# Editing an antibody Fv against a heavy metal transport/detoxification protein

A histidine at the start of a helix, lying between two cysteines in the sequence, marks the site on this heavy metal transport/detoxification protein. The binder is an antibody Fv. Every structure and outcome here is a computed prediction, and no binding has been measured.

Target sequence: MSTTHTYRVTGMTCGHCVGAVTREVSALEPVTDVQVELETGDVTVRSTRELTHDEIAAAIDEAGYELVS

Starting design: VH: EVQLVQSGAEVKKPGSSVKVSCKASGYTLSSYGISWVRQAPGQGLEWMGEIMLILDAIYYAQKFQGRVTITADESTSTAYMELSSLRSEDTAVYYCARLDYTDQAFDYWGQGTLVTVSS VL: NFMLTQPHSVSESPGKTVTISCTRSSGSIRDVYVQWYQQRPGSAPTTVIYRGNERPSGVPDRFSGSIDSSSNSASLTISGLKTEDEADYYCQSNGIGSTYIVFGGGTKLTVL

Co-folded model of the target and the binder:
């Protein structure tokens, strides 16, 4: 099973944040693909199961940014 | 104990190419960016480009576009920068530097590689 | 594209405070992070400030960074100057929304 979910992230102001978010979100075991849209703050995640809010929020926080609640 | 160890100094003729290596240890190469930064004698730091393995992406400063090639070999944990069509103005110390994506800073630097371009 | 302009040199006595400026030519400095590097003669640079005002582990708290939006500039302040602080200092930042990196021209700090 594959699911896709788009999250909104604030604080991404430069190009290197794409690397940070991709690294931290991709480290979550179910994640198979991550796409970051810098202009909108959208982070689209494809995964083998639905991620919990805590899982994605922790990964975004580790990257240095904040998930919109 | 992160280290970036670069290849040794080189003397090159105008029109030739140089390839500088940067062996990374103490971390996973794909988790950080690697930039190349040069410094001509008595001059400031000049960014040349960066490889971001996590994104399969390479970015070049416009000044060097077409002359610089940045690559990496993950199996040997080594990044490379090749500069072609060398001129005397390319005489400089060439650094590799690790970029922390979260801190957005170069947190570790190689020791530098002097490239001298002379006839 | 943009430039970061620094004074060519500054000097001050041991125990005093110095401030090194870094002015961005275009785009708001608020929209990017500014880093500061120290380079001693014959050595590679090392980070003393990142993300505008953060210090790496091991950097003394007498080093501080700040941003002034009205002048579109960043500053590195070194208090309690020591002779070991004598070095070249570079600011660095990115293009807005990009990975393109620019260094300032560098400032030679002399501690007299």
């Amino acid at each position: 099973m594959s699911t896709t979910h788009t999250y909104r992230v604030t604080g991404m102001t430069c190009g290197h944040c794409v690397g940070a978010v991709t690294r931290e979100v991709s480290a979550l075991e179910p994640v198979t693909d991550v796409q970051v849209e810098l202009e909108t703050g959208d982070v689209t995640v494809r995964s083998t199961r639905e991620l919990t809010h805590d899982e994605i929020a922790a990964a975004i926080d580790e990257a240095g940014y904040e998930l919109v609640s | 104990e992160v280290q970036l160890v670069q290849s040794g100094a080189e003397v090159k003729k105008p029109g030739s190419s140089v390839k500088v290596s940067c062996k990374a240890s103490g971390y996973t190469l794909s988790s950080y960016g690697i930039s190349w930064v040069r410094q001509a004698p008595g001059q400031g730091l000049e960014w040349m480009g960066e490889i971001m393995l996590i994104l399969d992406a390479i970015y070049y400063a416009q000044k060097f576009q077409g002359r610089v090639t940045i690559t990496a070999d993950e199996s040997t944990s080594t990044a490379y920068m090749e500069l072609s069509s060398l001129r005397s103005e390319d005489t400089a110390v060439y650094y590799c530097a690790r970029l922390d994506y979260t801190d957005q800073a170069f947190d570790y630097w190689g020791q530098g590689t002097l490239v001298t371009v002379s006839s | 594209n943009f430039m970061l302009t620094q004074p060519h040199s500054v000097s001050e006595s041991p125990g005093k405070t110095v401030t090194i400026s870094c002015t961005r030519s275009s785009g708001s400095i608020r929209d990017v992070y500014v880093q500061w590097y120290q380079q001693r003669p014959g050595s590679a640079p090392t980070t003393v400030i990142y993300r505008g005002n953060e210090r790496p582990s091991g950097v003394p708290d007498r080093f501080s960074g700040s941003i002034d939006s009205s002048s579109n500039s960043a500053s590195l302040t070194i208090s309690g100057l020591k002779t070991e602080d004598e070095a070249d200092y570079y600011c660095q930042s990115n293009g807005i929304g990009s990975t393109y990196i620019v260094f300032g021209g560098g400032t030679k700090l002399t501690v007299l």

Binder residues carry H: (heavy) or L: (light) and are numbered sequentially along each chain. Target residues, such as that histidine, H16, have no prefix.

Initially, H16 hydrogen-bonds with H:E50 and L:N94 and is surrounded by H:M52, H:L99, H:Y101, L:T99 and L:I101. Further along the helix, H:I54 and H:L55 cover V18, T22 and R23, while CDR-L3 pairs with the backbone of T13 and G15. Each mutant is built on the running best and compared with it.

## L:N94D

With L:N94D in CDR-L3, predicted binding is improved, and the mutant becomes the running best. Aspartate keeps the hydrogen bond that asparagine makes to H16. The side chains are nearly the same size, so the gain may come from offering the histidine a charged acceptor.

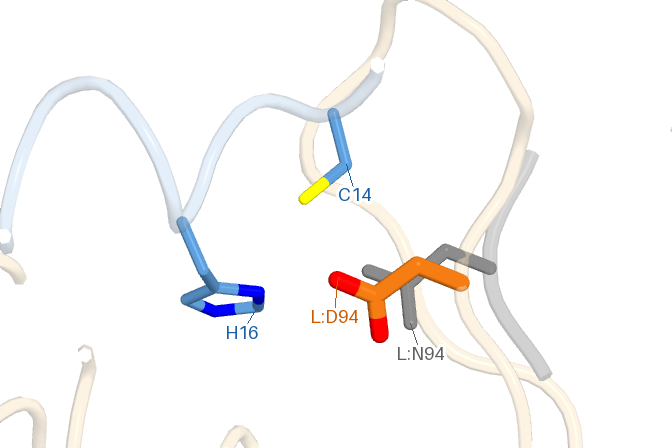
L:N94D beside target C14 and H16, with the old side chain gray, the new one orange and target residues blue. Here and below, any dashes link polar atoms that lie close in one sampled model; the text follows the consensus of the predictions, so the two can differ.

## H:Y101V, H:T102N and L:D31T

The mutant carrying H:Y101V, H:T102N and L:D31T ranks worse and is dropped. The Fv docks differently: H:101 leaves H16, G19 and A20 for G15, V18 and L38, and H:102 trades its hydrogen bond to R23 for one to the V36 backbone. The backbone of L:31 bonds to R23 instead of T13. These shifts reflect the whole rearrangement and cannot be assigned to one edit.

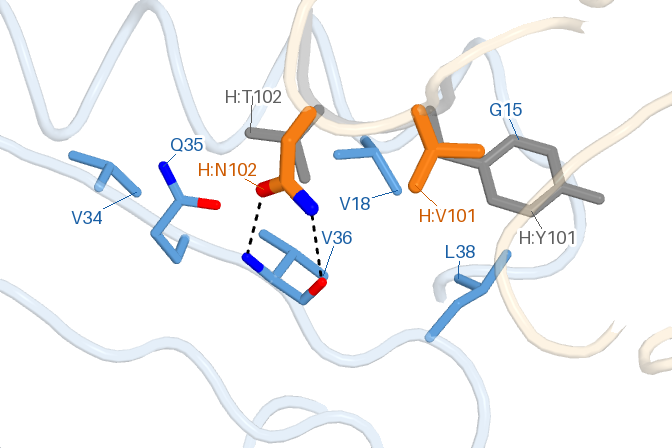
H:Y101V and H:T102N near target G15, V18, Q35, V36 and L38, with the earlier binder superimposed on the mutant's pose.

## H:E50D, H:L55I and L:R51S

Combining H:E50D, H:L55I and L:R51S greatly reduces predicted binding. In the running best, H:E50 bonds to H16, H:L55 lies against V18 and T22, and L:R51 grazes G64. The mutant has no reliable placement, so its contacts are unknown. One possibility is that the shorter aspartate cannot reach H16.

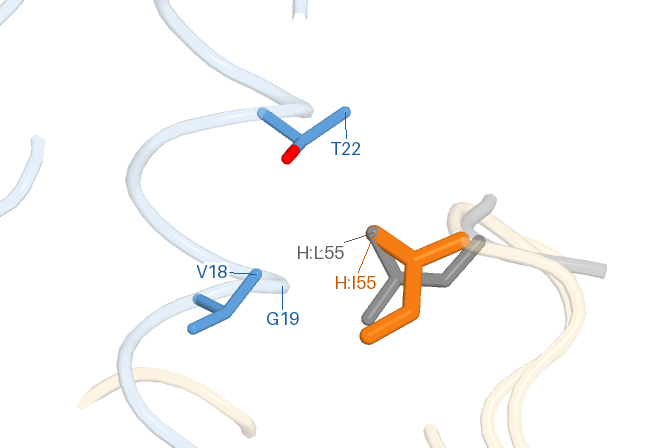
H:L55I with target V18, G19 and T22.

## H:L55D, L:G95F and L:S98F

H:L55D, L:G95F and L:S98F together rank far worse, and the docking becomes uncertain. Aspartate puts a charge where leucine covers V18 and T22. Bulky rings replace L:G95, which skims T13 and C14, and L:S98, whose backbone bonds to G15. Either a buried charge or crowding in CDR-L3 could be responsible.

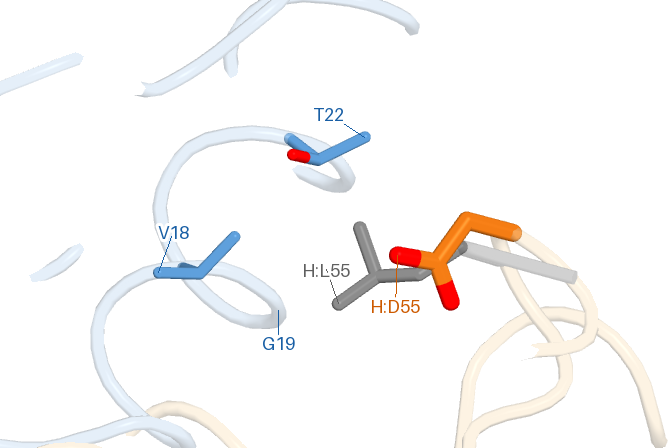
H:L55D laid onto the earlier design's pose, beside target V18, G19 and T22.

## H:E50T, H:Y101F and L:S98D

With H:E50T, H:Y101F and L:S98D, the Fv underperforms in silico, and no dependable complex emerges. The edits remove the carboxylate bonded to H16, take the hydroxyl from the ring lying over H16, G19 and A20, and add a charge near G15. Their separate effects are unresolved.

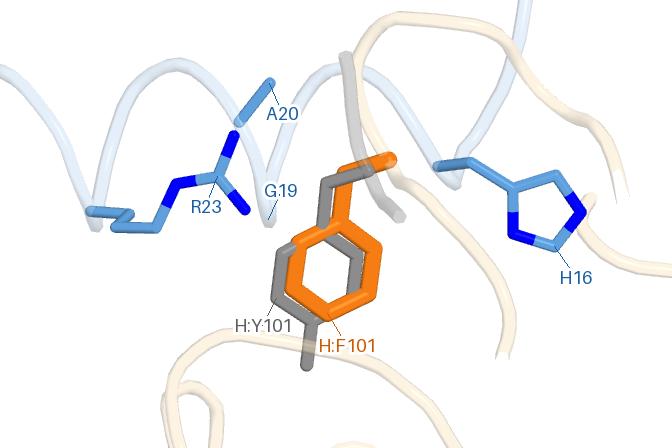
H:Y101F beside target H16, G19, A20 and R23.

## H:M52F, H:D100E and L:D94W

The edits H:M52F, H:D100E and L:D94W rank far worse. Beforehand, H:M52 rests against H16, H:D100 forms a salt bridge with R23, and L:D94 bonds to H16. The new contacts cannot be assigned with confidence. Large aromatics may overfill the space around the histidine, and tryptophan cannot replace aspartate as an acceptor.

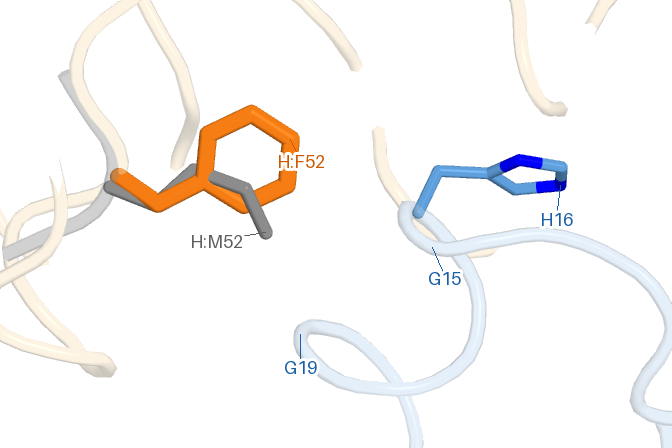
H:M52F with target G15, H16 and G19.

## H:S31D, L:Y33P and L:T99V

The mutant with H:S31D, L:Y33P and L:T99V outperforms the running best in silico, and all three edits are carried forward. L:P33 meets C14, where the tyrosine has no steady target contact. L:V99, similar in shape to threonine but nonpolar, covers G15 as well as H16. H:D31 loses the backbone hydrogen bond to R23 and only brushes it.

CDR-H3 also adjusts: H:Y101 gives up H16 and A20 for R23, and H:T102 switches its hydrogen bond from R23 to E24. A closer nonpolar fit around C14 and G15 may explain the gain, though no edit is tested alone.

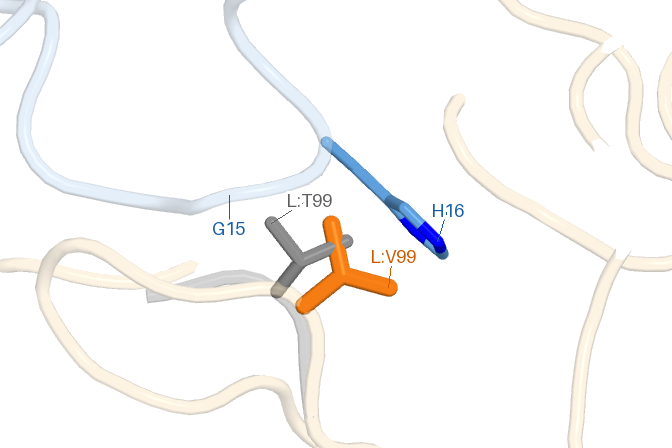
L:T99V beside target G15 and H16.

## L:I96A and L:G97K

L:I96A and L:G97K together rank better, giving a new running best. Position L:96 stays at the margin of T13. L:K97 keeps the backbone pairing with T13, and now also lies against T13 and L38 and hydrogen-bonds to the L38 backbone. Nearby, L:D31 gains contact with T13 and L:D94 with G15, while the backbone bond to G15 passes from L:S98 to L:G95. Lysine's reach plausibly extends the interface, although the smaller alanine may also help the loop settle.

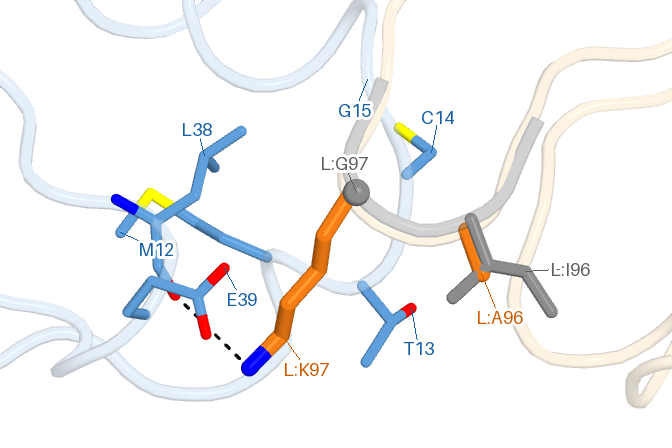
L:I96A and L:G97K with target T13, C14, G15 and L38.

## H:L55Q, L:V32W and L:D94T

After H:L55Q, L:V32W and L:D94T, predicted binding is sharply reduced, and the Fv has no trustworthy orientation. In the running best, L:D94 bonds to the H16 side chain and the backbone of G15 and H16, a network that neutral threonine is unlikely to sustain. Glutamine also brings polarity to V18 and T22, and tryptophan adds bulk where valine meets C14.

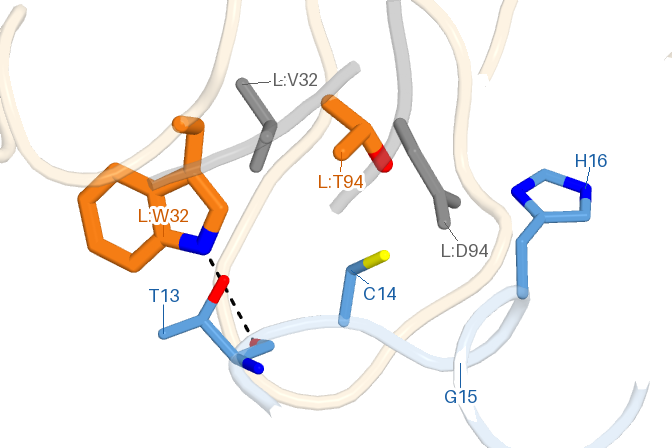
L:D94T and L:V32W near target T13, C14, G15 and H16.

## H:I54T and L:I101T

The pair H:I54T and L:I101T underperforms by a wide margin in silico. H:T54 still contacts T22 and R23, but L:T101 scarcely reaches H16, which the isoleucine lies against. H:Q104 also loses H16 and H:T102 its bond to E24, although H:Y101 returns to H16 and H:D31 engages R23. Both edits shrink a nonpolar surface, which probably loosens the fit.

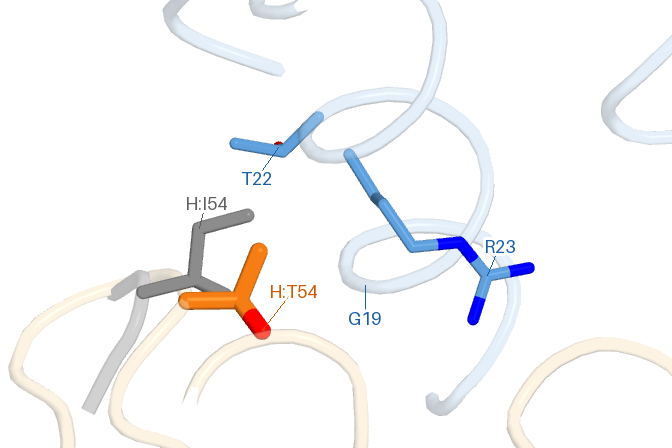
H:I54T with target G19, T22 and R23.

## L:D31G

On its own, L:D31G in CDR-L1 ranks far worse. Glycine retains the backbone hydrogen bond to T13 but loses aspartate's close fit against it. CDR-L3 suffers too: L:K97 loses its backbone bond and packing with T13, and L:D94 its packing with G15. The aspartate therefore seems to help organize both light-chain loops around T13.

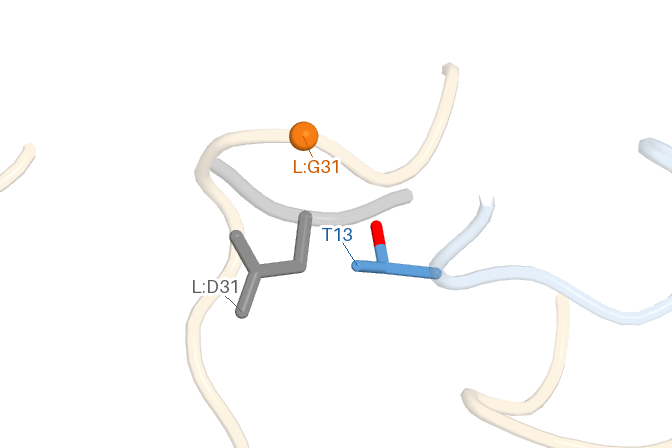
L:D31G beside target T13.

## H:L99F and L:K97G

H:L99F combined with the reversion L:K97G strongly reduces predicted binding. Phenylalanine contacts H16 as leucine does, whereas glycine loses the hydrogen bonds to T13 and L38 and keeps only glancing contacts. The H:T102 bond to E24 and the H:Q104 contact with H16 also disappear, despite gains at G19 and R23. This fits a useful role for the lysine, but the larger ring may share the blame.

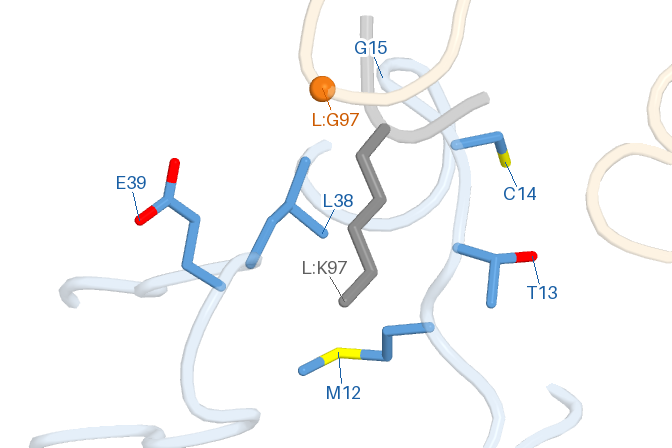
L:K97G with target T13, C14, G15 and L38.

## H:E50D and L:V99I

With H:E50D and L:V99I, the mutant ranks far worse and cannot be placed reliably. Both edits are conservative, but both border the histidine: one shortens the acid bonded to H16, and the other enlarges the side chain over G15 and H16. The result suggests tight spacing here, without showing which edit matters more.

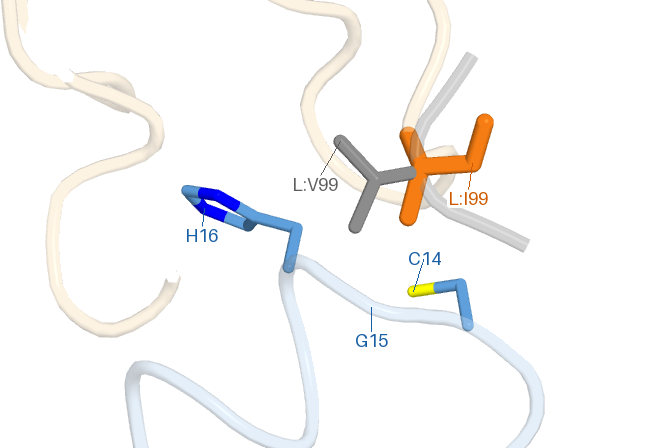
L:V99I near target C14, G15 and H16.

## H:Y101N

The single edit H:Y101N underperforms markedly in silico. Tyrosine spans G19 and R23, while asparagine sits against G19 and A20. H:T102 loses its bond to E24, and CDR-L1 loses packing at T13 and C14. New contacts, including a salt bridge from H:D100 to R23, do not compensate. The large ring may help set how CDR-H3 lies along the helix.

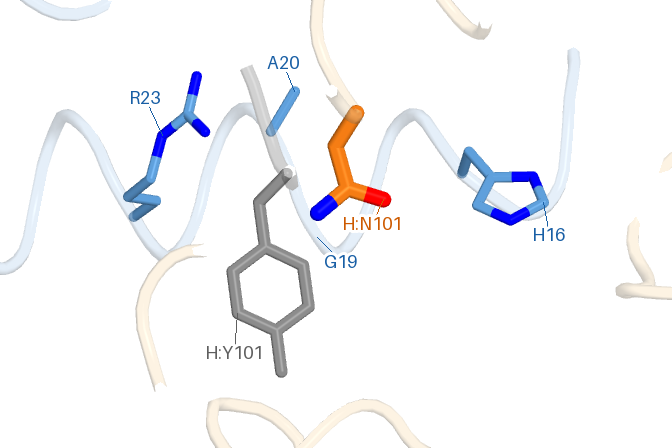
H:Y101N beside target H16, G19, A20 and R23.

## H:E50R and L:I101Y

For H:E50R with L:I101Y, predicted binding is greatly reduced, and the geometry of the complex is left undetermined. Both original residues contact H16. Arginine reverses the charge of a hydrogen-bond partner and tyrosine adds bulk, so the pocket probably no longer accommodates the histidine.

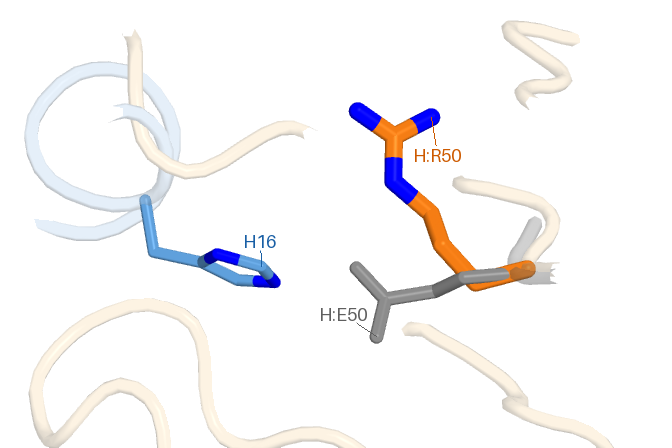
H:E50R laid onto the earlier design's pose, beside target H16.

## H:T102V and L:A96G

The mutant carrying H:T102V and L:A96G ranks far worse. Valine still touches E24 but lacks the hydroxyl that bonds to it. L:G96 gains backbone hydrogen bonds with C14 and G15, yet L:D94 loses its bond to the H16 backbone and L:D31 its packing against T13. The missing hydroxyl, a rearranged CDR-L3 or both could account for the drop.

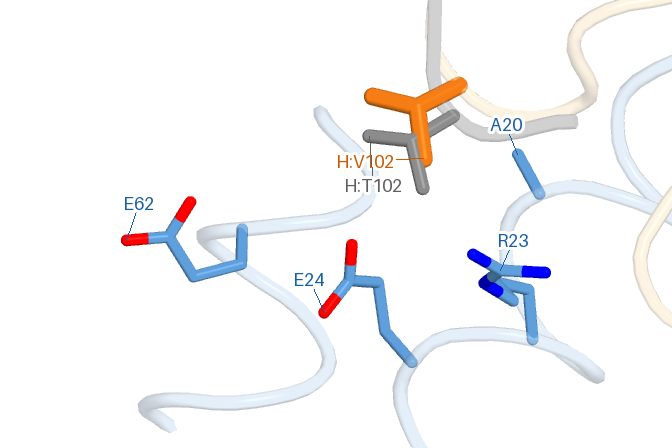
H:T102V with target A20, R23, E24 and E62.

## The combined design: H:S31D, L:Y33P, L:N94D, L:I96A, L:G97K and L:T99V

The overall best design carries these six edits. It ranks far better than the starting Fv, and its interface is predicted with confidence.

Final design: VH: EVQLVQSGAEVKKPGSSVKVSCKASGYTLSDYGISWVRQAPGQGLEWMGEIMLILDAIYYAQKFQGRVTITADESTSTAYMELSSLRSEDTAVYYCARLDYTDQAFDYWGQGTLVTVSS VL: NFMLTQPHSVSESPGKTVTISCTRSSGSIRDVPVQWYQQRPGSAPTTVIYRGNERPSGVPDRFSGSIDSSSNSASLTISGLKTEDEADYYCQSDGAKSVYIVFGGGTKLTVL

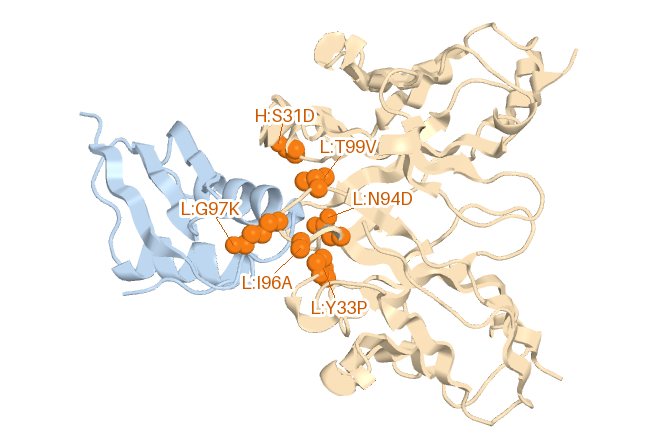
The whole final complex, with the target pale blue, the binder pale orange and side chains that differ from the start as orange spheres.

## What the target wants from a binder

The predictions favor a close-fitting pocket for H16, with glutamate at H:50 and aspartate at L:94 as hydrogen-bond partners and a nonpolar lining of H:M52, H:L99, L:V99 and L:I101. Among the retained edits, only L:N94D is shown to help on its own.

Around T13 to G15, they favor backbone pairing with CDR-L3, supported by aspartate at L:31, compact L:V32 and L:P33 against C14, and a lysine at L:97 that reaches L38. Along the helix, the preferred set is aliphatic H:I54 and H:L55, tyrosine at H:101 and a hydroxyl at H:102 for E24. At the edge, H:Q104 and L:R51 bond to Y65.

The predictions disfavor trimming L:D31 to glycine or H:Y101 to asparagine, each costly alone. On the less direct evidence of combined edits, they also argue against shortening or removing the acids around H16, crowding its pocket, or placing polar side chains at H:54, H:55 and L:101.